Client: How does a binder grip a site that offers exposed strand backbone, which needs hydrogen-bond partners, beside nonpolar rings and charged side chains? The target is a RimI-like ribosomal protein S18 acetylase from an unclassified Paraburkholderia.

Target sequence: MTASSPTFQLLPFESGSARWSRDGFEVDTDRQRIDVPATQRLLIEESYWAQESTADALRRAIAGSVAFGLYDGLRQIGFARVVTDGVAFAYVRDVIVASAYRGQGLGLWLMQTIGEHPDLIPVRRWMLSTRDAHTLYEKVGFKRVGYTDLLMTKAAE

Starting nanobody, numbered sequentially along its chain: DVQLVESGGGLVQPGGSLRLSCAASGFTFSDYGMGWFRQAPGKEREFIGAINHNGSLIFYAVSEKGRFTISRDNSKNTLYLQMNSLRPEDTAVYYCAATSTRSWSPEYYDYWGQGTLVTVSS

In silico complex, binder last:
Amino acid sequence: MTASSPTFQLLPFESGSARWSRDGFEVDTDRQRIDVPATQRLLIEESYWAQESTADALRRAIAGSVAFGLYDGLRQIGFARVVTDGVAFAYVRDVIVASAYRGQGLGLWLMQTIGEHPDLIPVRRWMLSTRDAHTLYEKVGFKRVGYTDLLMTKAAE
Amino acid sequence: DVQLVESGGGLVQPGGSLRLSCAASGFTFSDYGMGWFRQAPGKEREFIGAINHNGSLIFYAVSEKGRFTISRDNSKNTLYLQMNSLRPEDTAVYYCAATSTRSWSPEYYDYWGQGTLVTVSS
């Protein structure tokens, strides 16, 4: 709630921090809690898309995102990040759960926490790309994009 | 009658800590989400953070920068705010508030306390 706005400033989007708990697991958006080397190893070893990730690139990506760490106690066991302006558009990236922890609904829970984050609820359009996890994302309301002229892509040369 | 009563405010030196309590009565505390707000003299009310009915989700506004911790004890009908590393700009009247909605937006808070003054100065 805002009664008045004394000064308008053009600032980068920043989100508040949120923490979820369930059955001894936590999801937490505190960037300082993210173990960047562990996240990098998880992405390199357990994803099809991040084989050439560097720690410096990941740090920059986290700084430009709302980053979600998934934890078993003090151990980081998963990650996701949301690239957004907090208003019109959000792109979900780098969703991963360590293989030893899969099959327990933690990937679904991670996606549910993303949809519950108070500063992300207002965002109007959500997108992601996936090779083989469509069923997971459909459970949280993503739909496959059929044939359309509305979406265009460009690969870097 | 619904009542929210804050306590634990007072004078503290910069760098110090305080723990605020909010005692709730007159409603089913465990059905409500709870929030903390503050208002410095001559300033608009500022949201600090919120906690859902069972504590499984806690959210902090950007401005607190990790110095504050929100918790609740539903068996005692009490909400808490632990404030650490206090600074002079934290001087304000602190209010707790309750909402029956799932919205975290400040305008959806139905019940408000009378506030407790926190003064941070040498």

Consultant: Every structure and effect here rests on computed prediction, with nothing measured. The binder's Ser56 and Ile58 in CDR2, and framework Tyr60, form backbone-to-backbone hydrogen bonds with the target's Ser21, Arg19 and Ser17, respectively. Between them, binder Leu57 and Phe59 rest their side chains on the target, while framework Val62 meets target Glu14 and Ser15.

Client: In the binder's CDR3, Trp104 lies against target Pro118. What does Trp104 to Phe do?

Consultant: It is predicted to be beneficial, and this mutant becomes the current lead. Phenylalanine keeps the proline contact, so the smaller ring may simply fit more comfortably, though the contacts don't explain the gain.

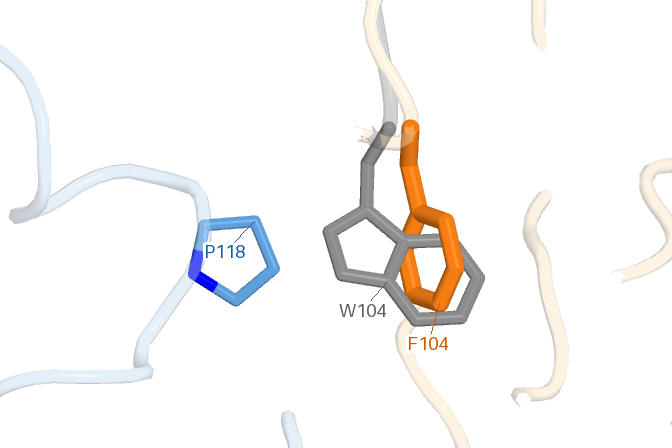
Trp104 to Phe beside target Pro118, with the old side chain gray, the new one orange and the target blue. The close-ups each come from a single predicted structure, whose polar contacts are dashed; only those that persist from model to model count as bonds in the text.

Client: What about Ser56 to Ile with Ile58 to Pro, where the backbone bonds to target Ser21 and Arg19?

Consultant: That pair comes out far behind in the prediction, with no reliable placement on the target. Proline lacks an amide hydrogen and plausibly disrupts the strand pairing, but its effect isn't separated from the isoleucine's.

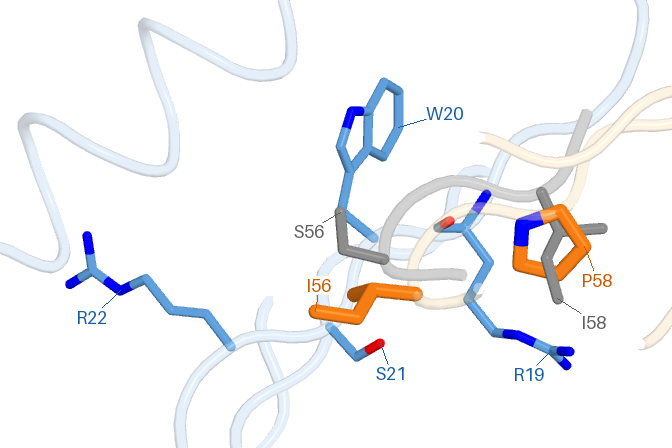
Ile58 to Pro and Ser56 to Ile, overlaid on the earlier pose beside target Arg19, Trp20 and Ser21.

Client: Binder Phe59 covers target Gly16, Ser17, Ala18, Pro118 and Asp119. How does Phe59 to His fare?

Consultant: It is predicted to weaken binding greatly, and the binder's position becomes uncertain. Histidine is aromatic but smaller and more polar, so this patch probably prefers a broad nonpolar ring.

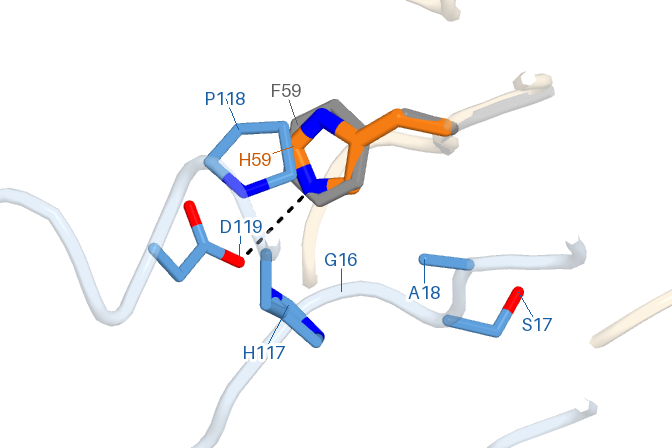
Phe59 to His, with target Gly16 through Ala18 and His117 through Asp119.

Client: And Leu57 to Ile, at the CDR2 residue resting on target Trp20?

Consultant: The prediction is that it is deleterious. Isoleucine still reaches Trp20, but binder Phe59 loses target Ala18. Branching closer to the backbone may nudge the neighboring packing out of place.

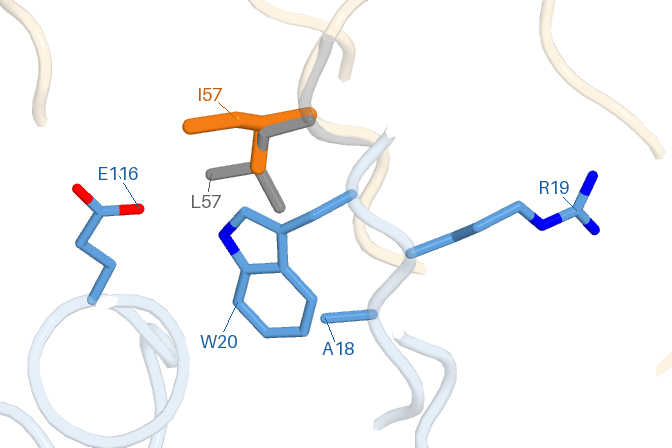
Leu57 to Ile near target Ala18, Arg19, Trp20 and Glu116.

Client: Suppose Leu57 to Gln comes with Phe59 to Leu, altering the side chains on target Trp20 and the Pro118 patch.

Consultant: Together they are predicted to be severely damaging. No dependable bound arrangement emerges. Adding polarity and removing a ring could both erode nonpolar packing, but the blame can't be divided.

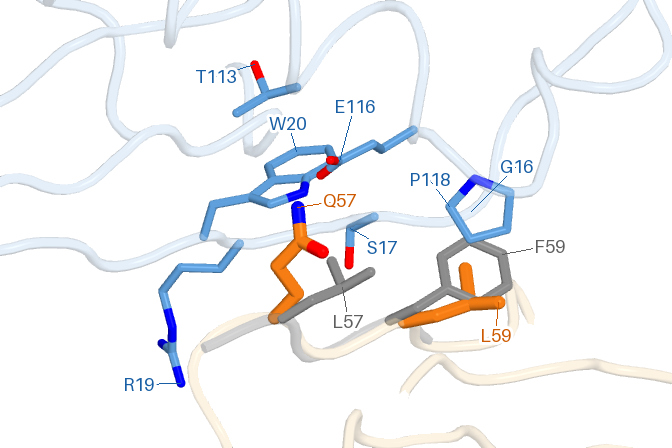
Phe59 to Leu and Leu57 to Gln, overlaid on the earlier pose near target Gly16, Trp20 and Pro118.

Client: His53 in CDR2, and Thr101 and Ser103 in CDR3, have no consistent target contacts. What of His53 to Asn, Thr101 to Ser and Ser103 to Leu?

Consultant: This mutant is predicted to be neutral, so the current lead stays. Leu103 reaches target Ile121, while the other two remain unengaged. An added contact need not improve a design overall.

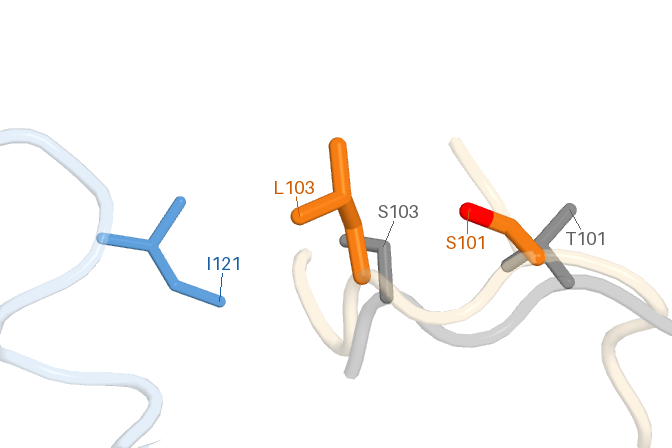
Ser103 to Leu and Thr101 to Ser, with target Ile121.

Client: In the current lead, CDR3's Arg102 forms a salt bridge with Glu116 on a target helix. What happens with Arg102 to Tyr?

Consultant: Predicted binding weakens sharply, and the complex can't be modelled with confidence. Tyrosine has no positive charge to offer the glutamate, which is the likely cost.

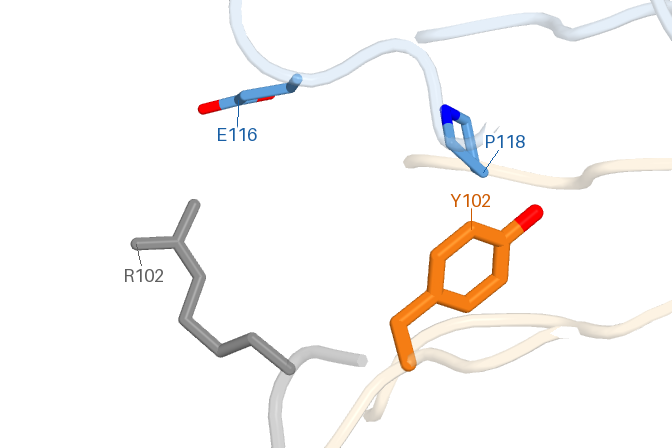
Arg102 to Tyr, overlaid on the earlier pose beside target Glu116 and Pro118.

Client: How about Ser56 to Met, Leu57 to Tyr and Ile58 to Asn, along the stretch facing target Ser21, Trp20 and Arg19?

Consultant: The combination is predicted to be strongly deleterious and leaves the binding geometry unresolved. Backbone bonds still depend on side chains: asparagine favors strands less than isoleucine, and tyrosine may crowd Trp20. Neither explanation is isolated here.

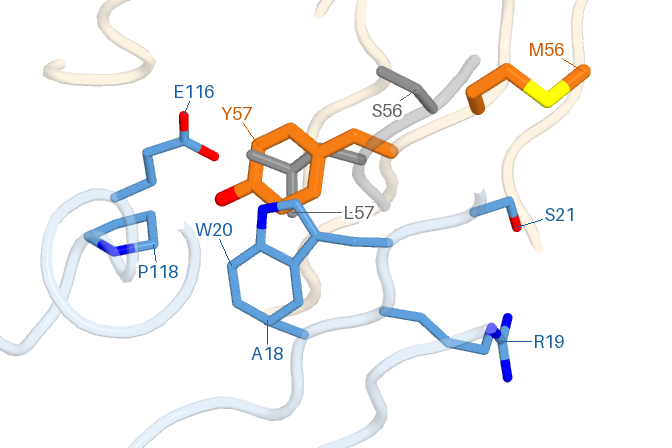
Leu57 to Tyr and Ser56 to Met near target Ala18 through Ser21.

Client: Take Leu57 to Tyr with Arg102 to Phe, replacing the partners of target Trp20 and Glu116.

Consultant: That mutant falls far behind in the prediction, with no trustworthy pose. Losing the arginine could be enough, judging by its earlier replacement, so this says little about Tyr57 itself.

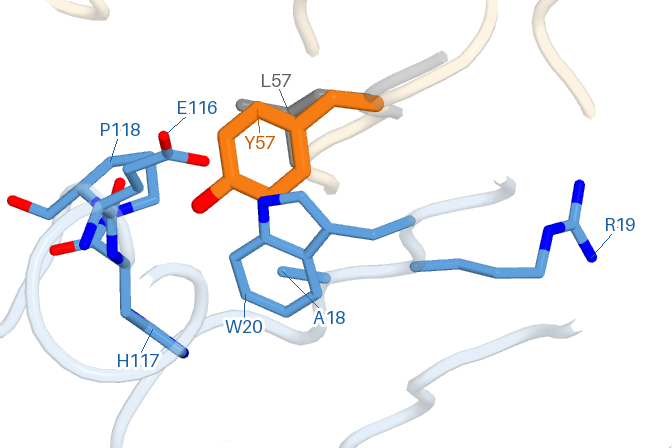
Leu57 to Tyr, overlaid on the earlier pose near target Trp20, Glu116 and Pro118.

Client: What about Thr101 to Ser, Ser103 to Leu and Tyr109 to Phe? None of those CDR3 residues touches the target consistently.

Consultant: They are predicted to be advantageous together, and all three enter the current lead. Leu103 settles against target Ile121 and Pro122, while Ser101 and Phe109 make no lasting contact. Binder Leu57 also gains target Pro118, and binder Arg102 gains Ile121.

Wider coverage of this nonpolar loop probably helps. Yet the earlier neutral mutant also had Ser101 and Leu103, so adding Phe109 or keeping His53 seems to matter indirectly.

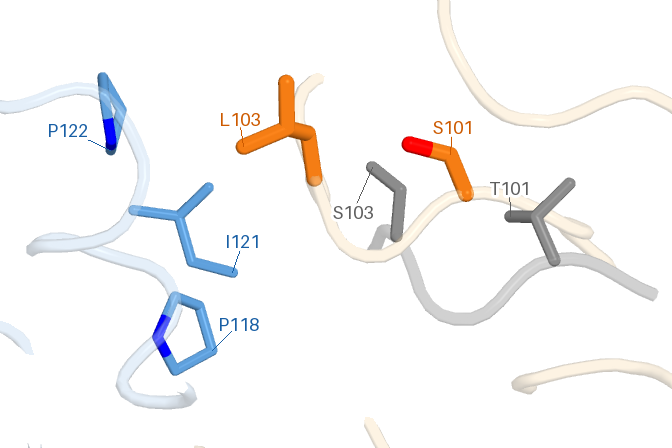
Ser103 to Leu and Thr101 to Ser, with target Pro118, Ile121 and Pro122.

Client: With binder Leu103 now on target Ile121 and Pro122, what does Leu103 to Ile do?

Consultant: It is predicted to be tolerated, without a gain, so leucine stays. Isoleucine only grazes Ile121 and loses Pro122, suggesting that close packing here isn't essential.

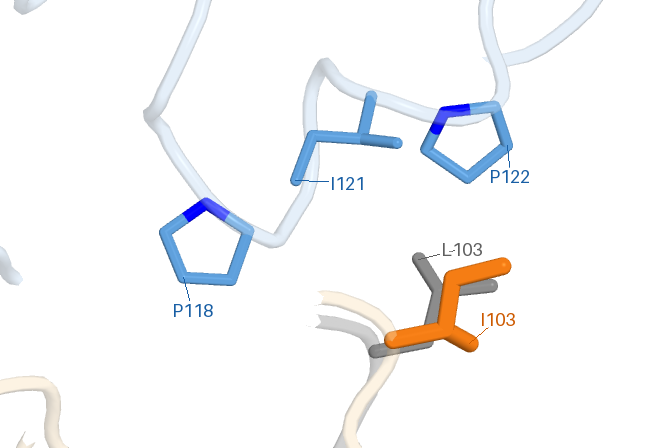
Leu103 to Ile beside target Pro118, Ile121 and Pro122.

Client: And Ser100 to Thr with Ser105 to Arg, at two CDR3 serines lacking stable target contacts?

Consultant: The pair comes out ahead in the prediction and is carried forward. Arg105 brushes target Pro122, Thr100 finds no regular partner, and binder Leu57 gains target Ala18. A subtle shift in the loop is possible, but these contacts don't clearly explain the benefit or assign it to either change.

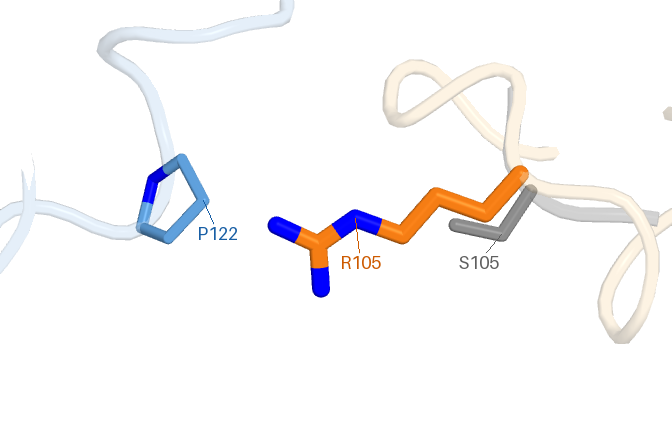
Ser105 to Arg beside target Pro122.

Client: Consider Leu57 to Phe, Phe59 to Leu and Leu103 to Met. On the target, the first touches Ala18, Trp20 and Pro118, the second spans the strand and the Pro118 loop, and the third meets Ile121 and Pro122.

Consultant: This mutant is predicted to weaken binding. Phe57 and Met103 keep those partners, but Leu59 retains only Gly16 and Ala18, and binder Val62 loses target Glu14 and Ser15. That points to the missing ring at position 59, although the other changes may contribute.

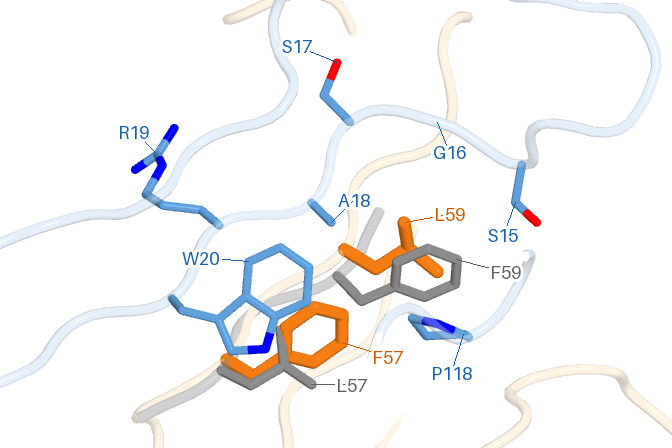
Phe59 to Leu and Leu57 to Phe, with target Ser15 through Trp20 and Pro118.

Client: What if Phe59 to Thr alone replaces the ring on target Gly16, Ser17, Ala18, Pro118 and Asp119?

Consultant: It is predicted to be highly damaging. Threonine hydrogen-bonds to the Ser17 backbone and still touches Ala18 and Pro118, but gives up Gly16 and Asp119. Binder Leu57 also loses Ala18. The new bond apparently cannot repay the lost coverage.

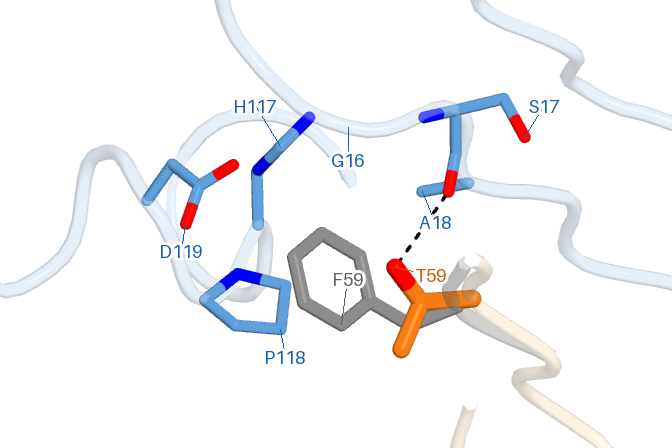
Phe59 to Thr among target Gly16, Ser17, Ala18, Pro118 and Asp119.

Client: How do Asp31 to Ser and Gly33 to Ser in CDR1 fare with Asn54 to Ser in CDR2? None of the originals has a persistent target contact.

Consultant: They come out about level in the prediction and aren't adopted. The serines don't engage the target either, which may be why. Binder Leu57 loses target Ala18 at no evident cost.

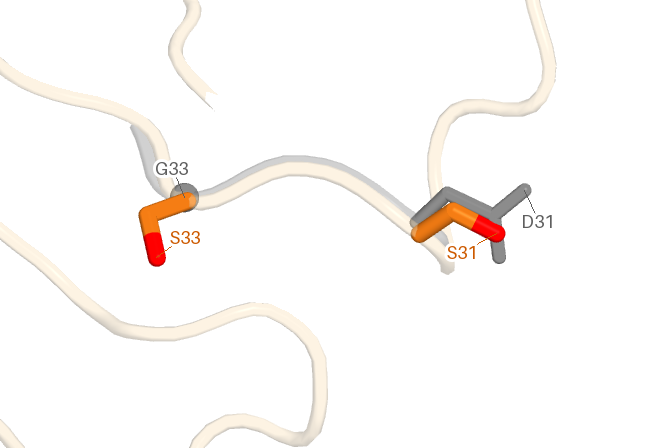
Asp31 to Ser and Gly33 to Ser, with no target residue close enough to draw.

Client: Which design is best overall?

Consultant: The one carrying Ser100 to Thr, Thr101 to Ser, Ser103 to Leu, Trp104 to Phe, Ser105 to Arg and Tyr109 to Phe, all in CDR3. It comes out far ahead of the start in the prediction, with moderate confidence in its interface.

Final sequence: DVQLVESGGGLVQPGGSLRLSCAASGFTFSDYGMGWFRQAPGKEREFIGAINHNGSLIFYAVSEKGRFTISRDNSKNTLYLQMNSLRPEDTAVYYCAATTSRLFRPEYFDYWGQGTLVTVSS

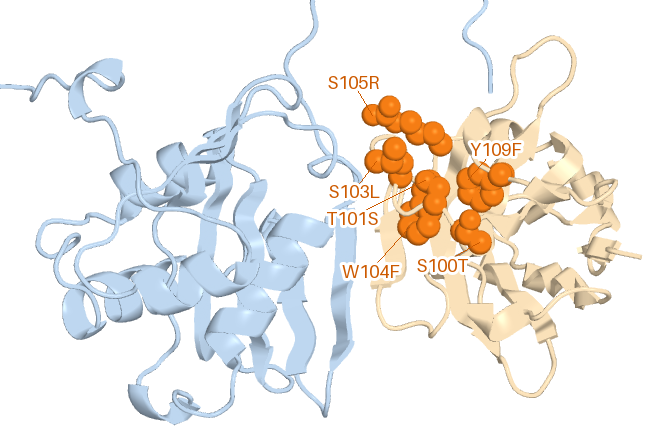
The whole final complex, with the target pale blue, the binder pale orange and side chains that differ from the start as orange spheres.

Client: So what does this target want from a binder?

Consultant: The predictions favor backbone pairing from binder positions 56, 58 and 60 to the target strand, with leucine at 57 against target Trp20 and phenylalanine at 59 bridging strand and loop. In CDR3 they favor phenylalanine at 104 on target Pro118, and accept leucine or isoleucine at 103 near target Ile121. They also favor keeping Arg102, which pairs with target Glu116 in an earlier lead, although its contact in the final design is with Ile121.

They argue against smaller or more polar residues at 59, isoleucine at 57 and uncharged aromatics at 102. Proline or asparagine at 58 also looks risky, though that evidence comes only from combined changes.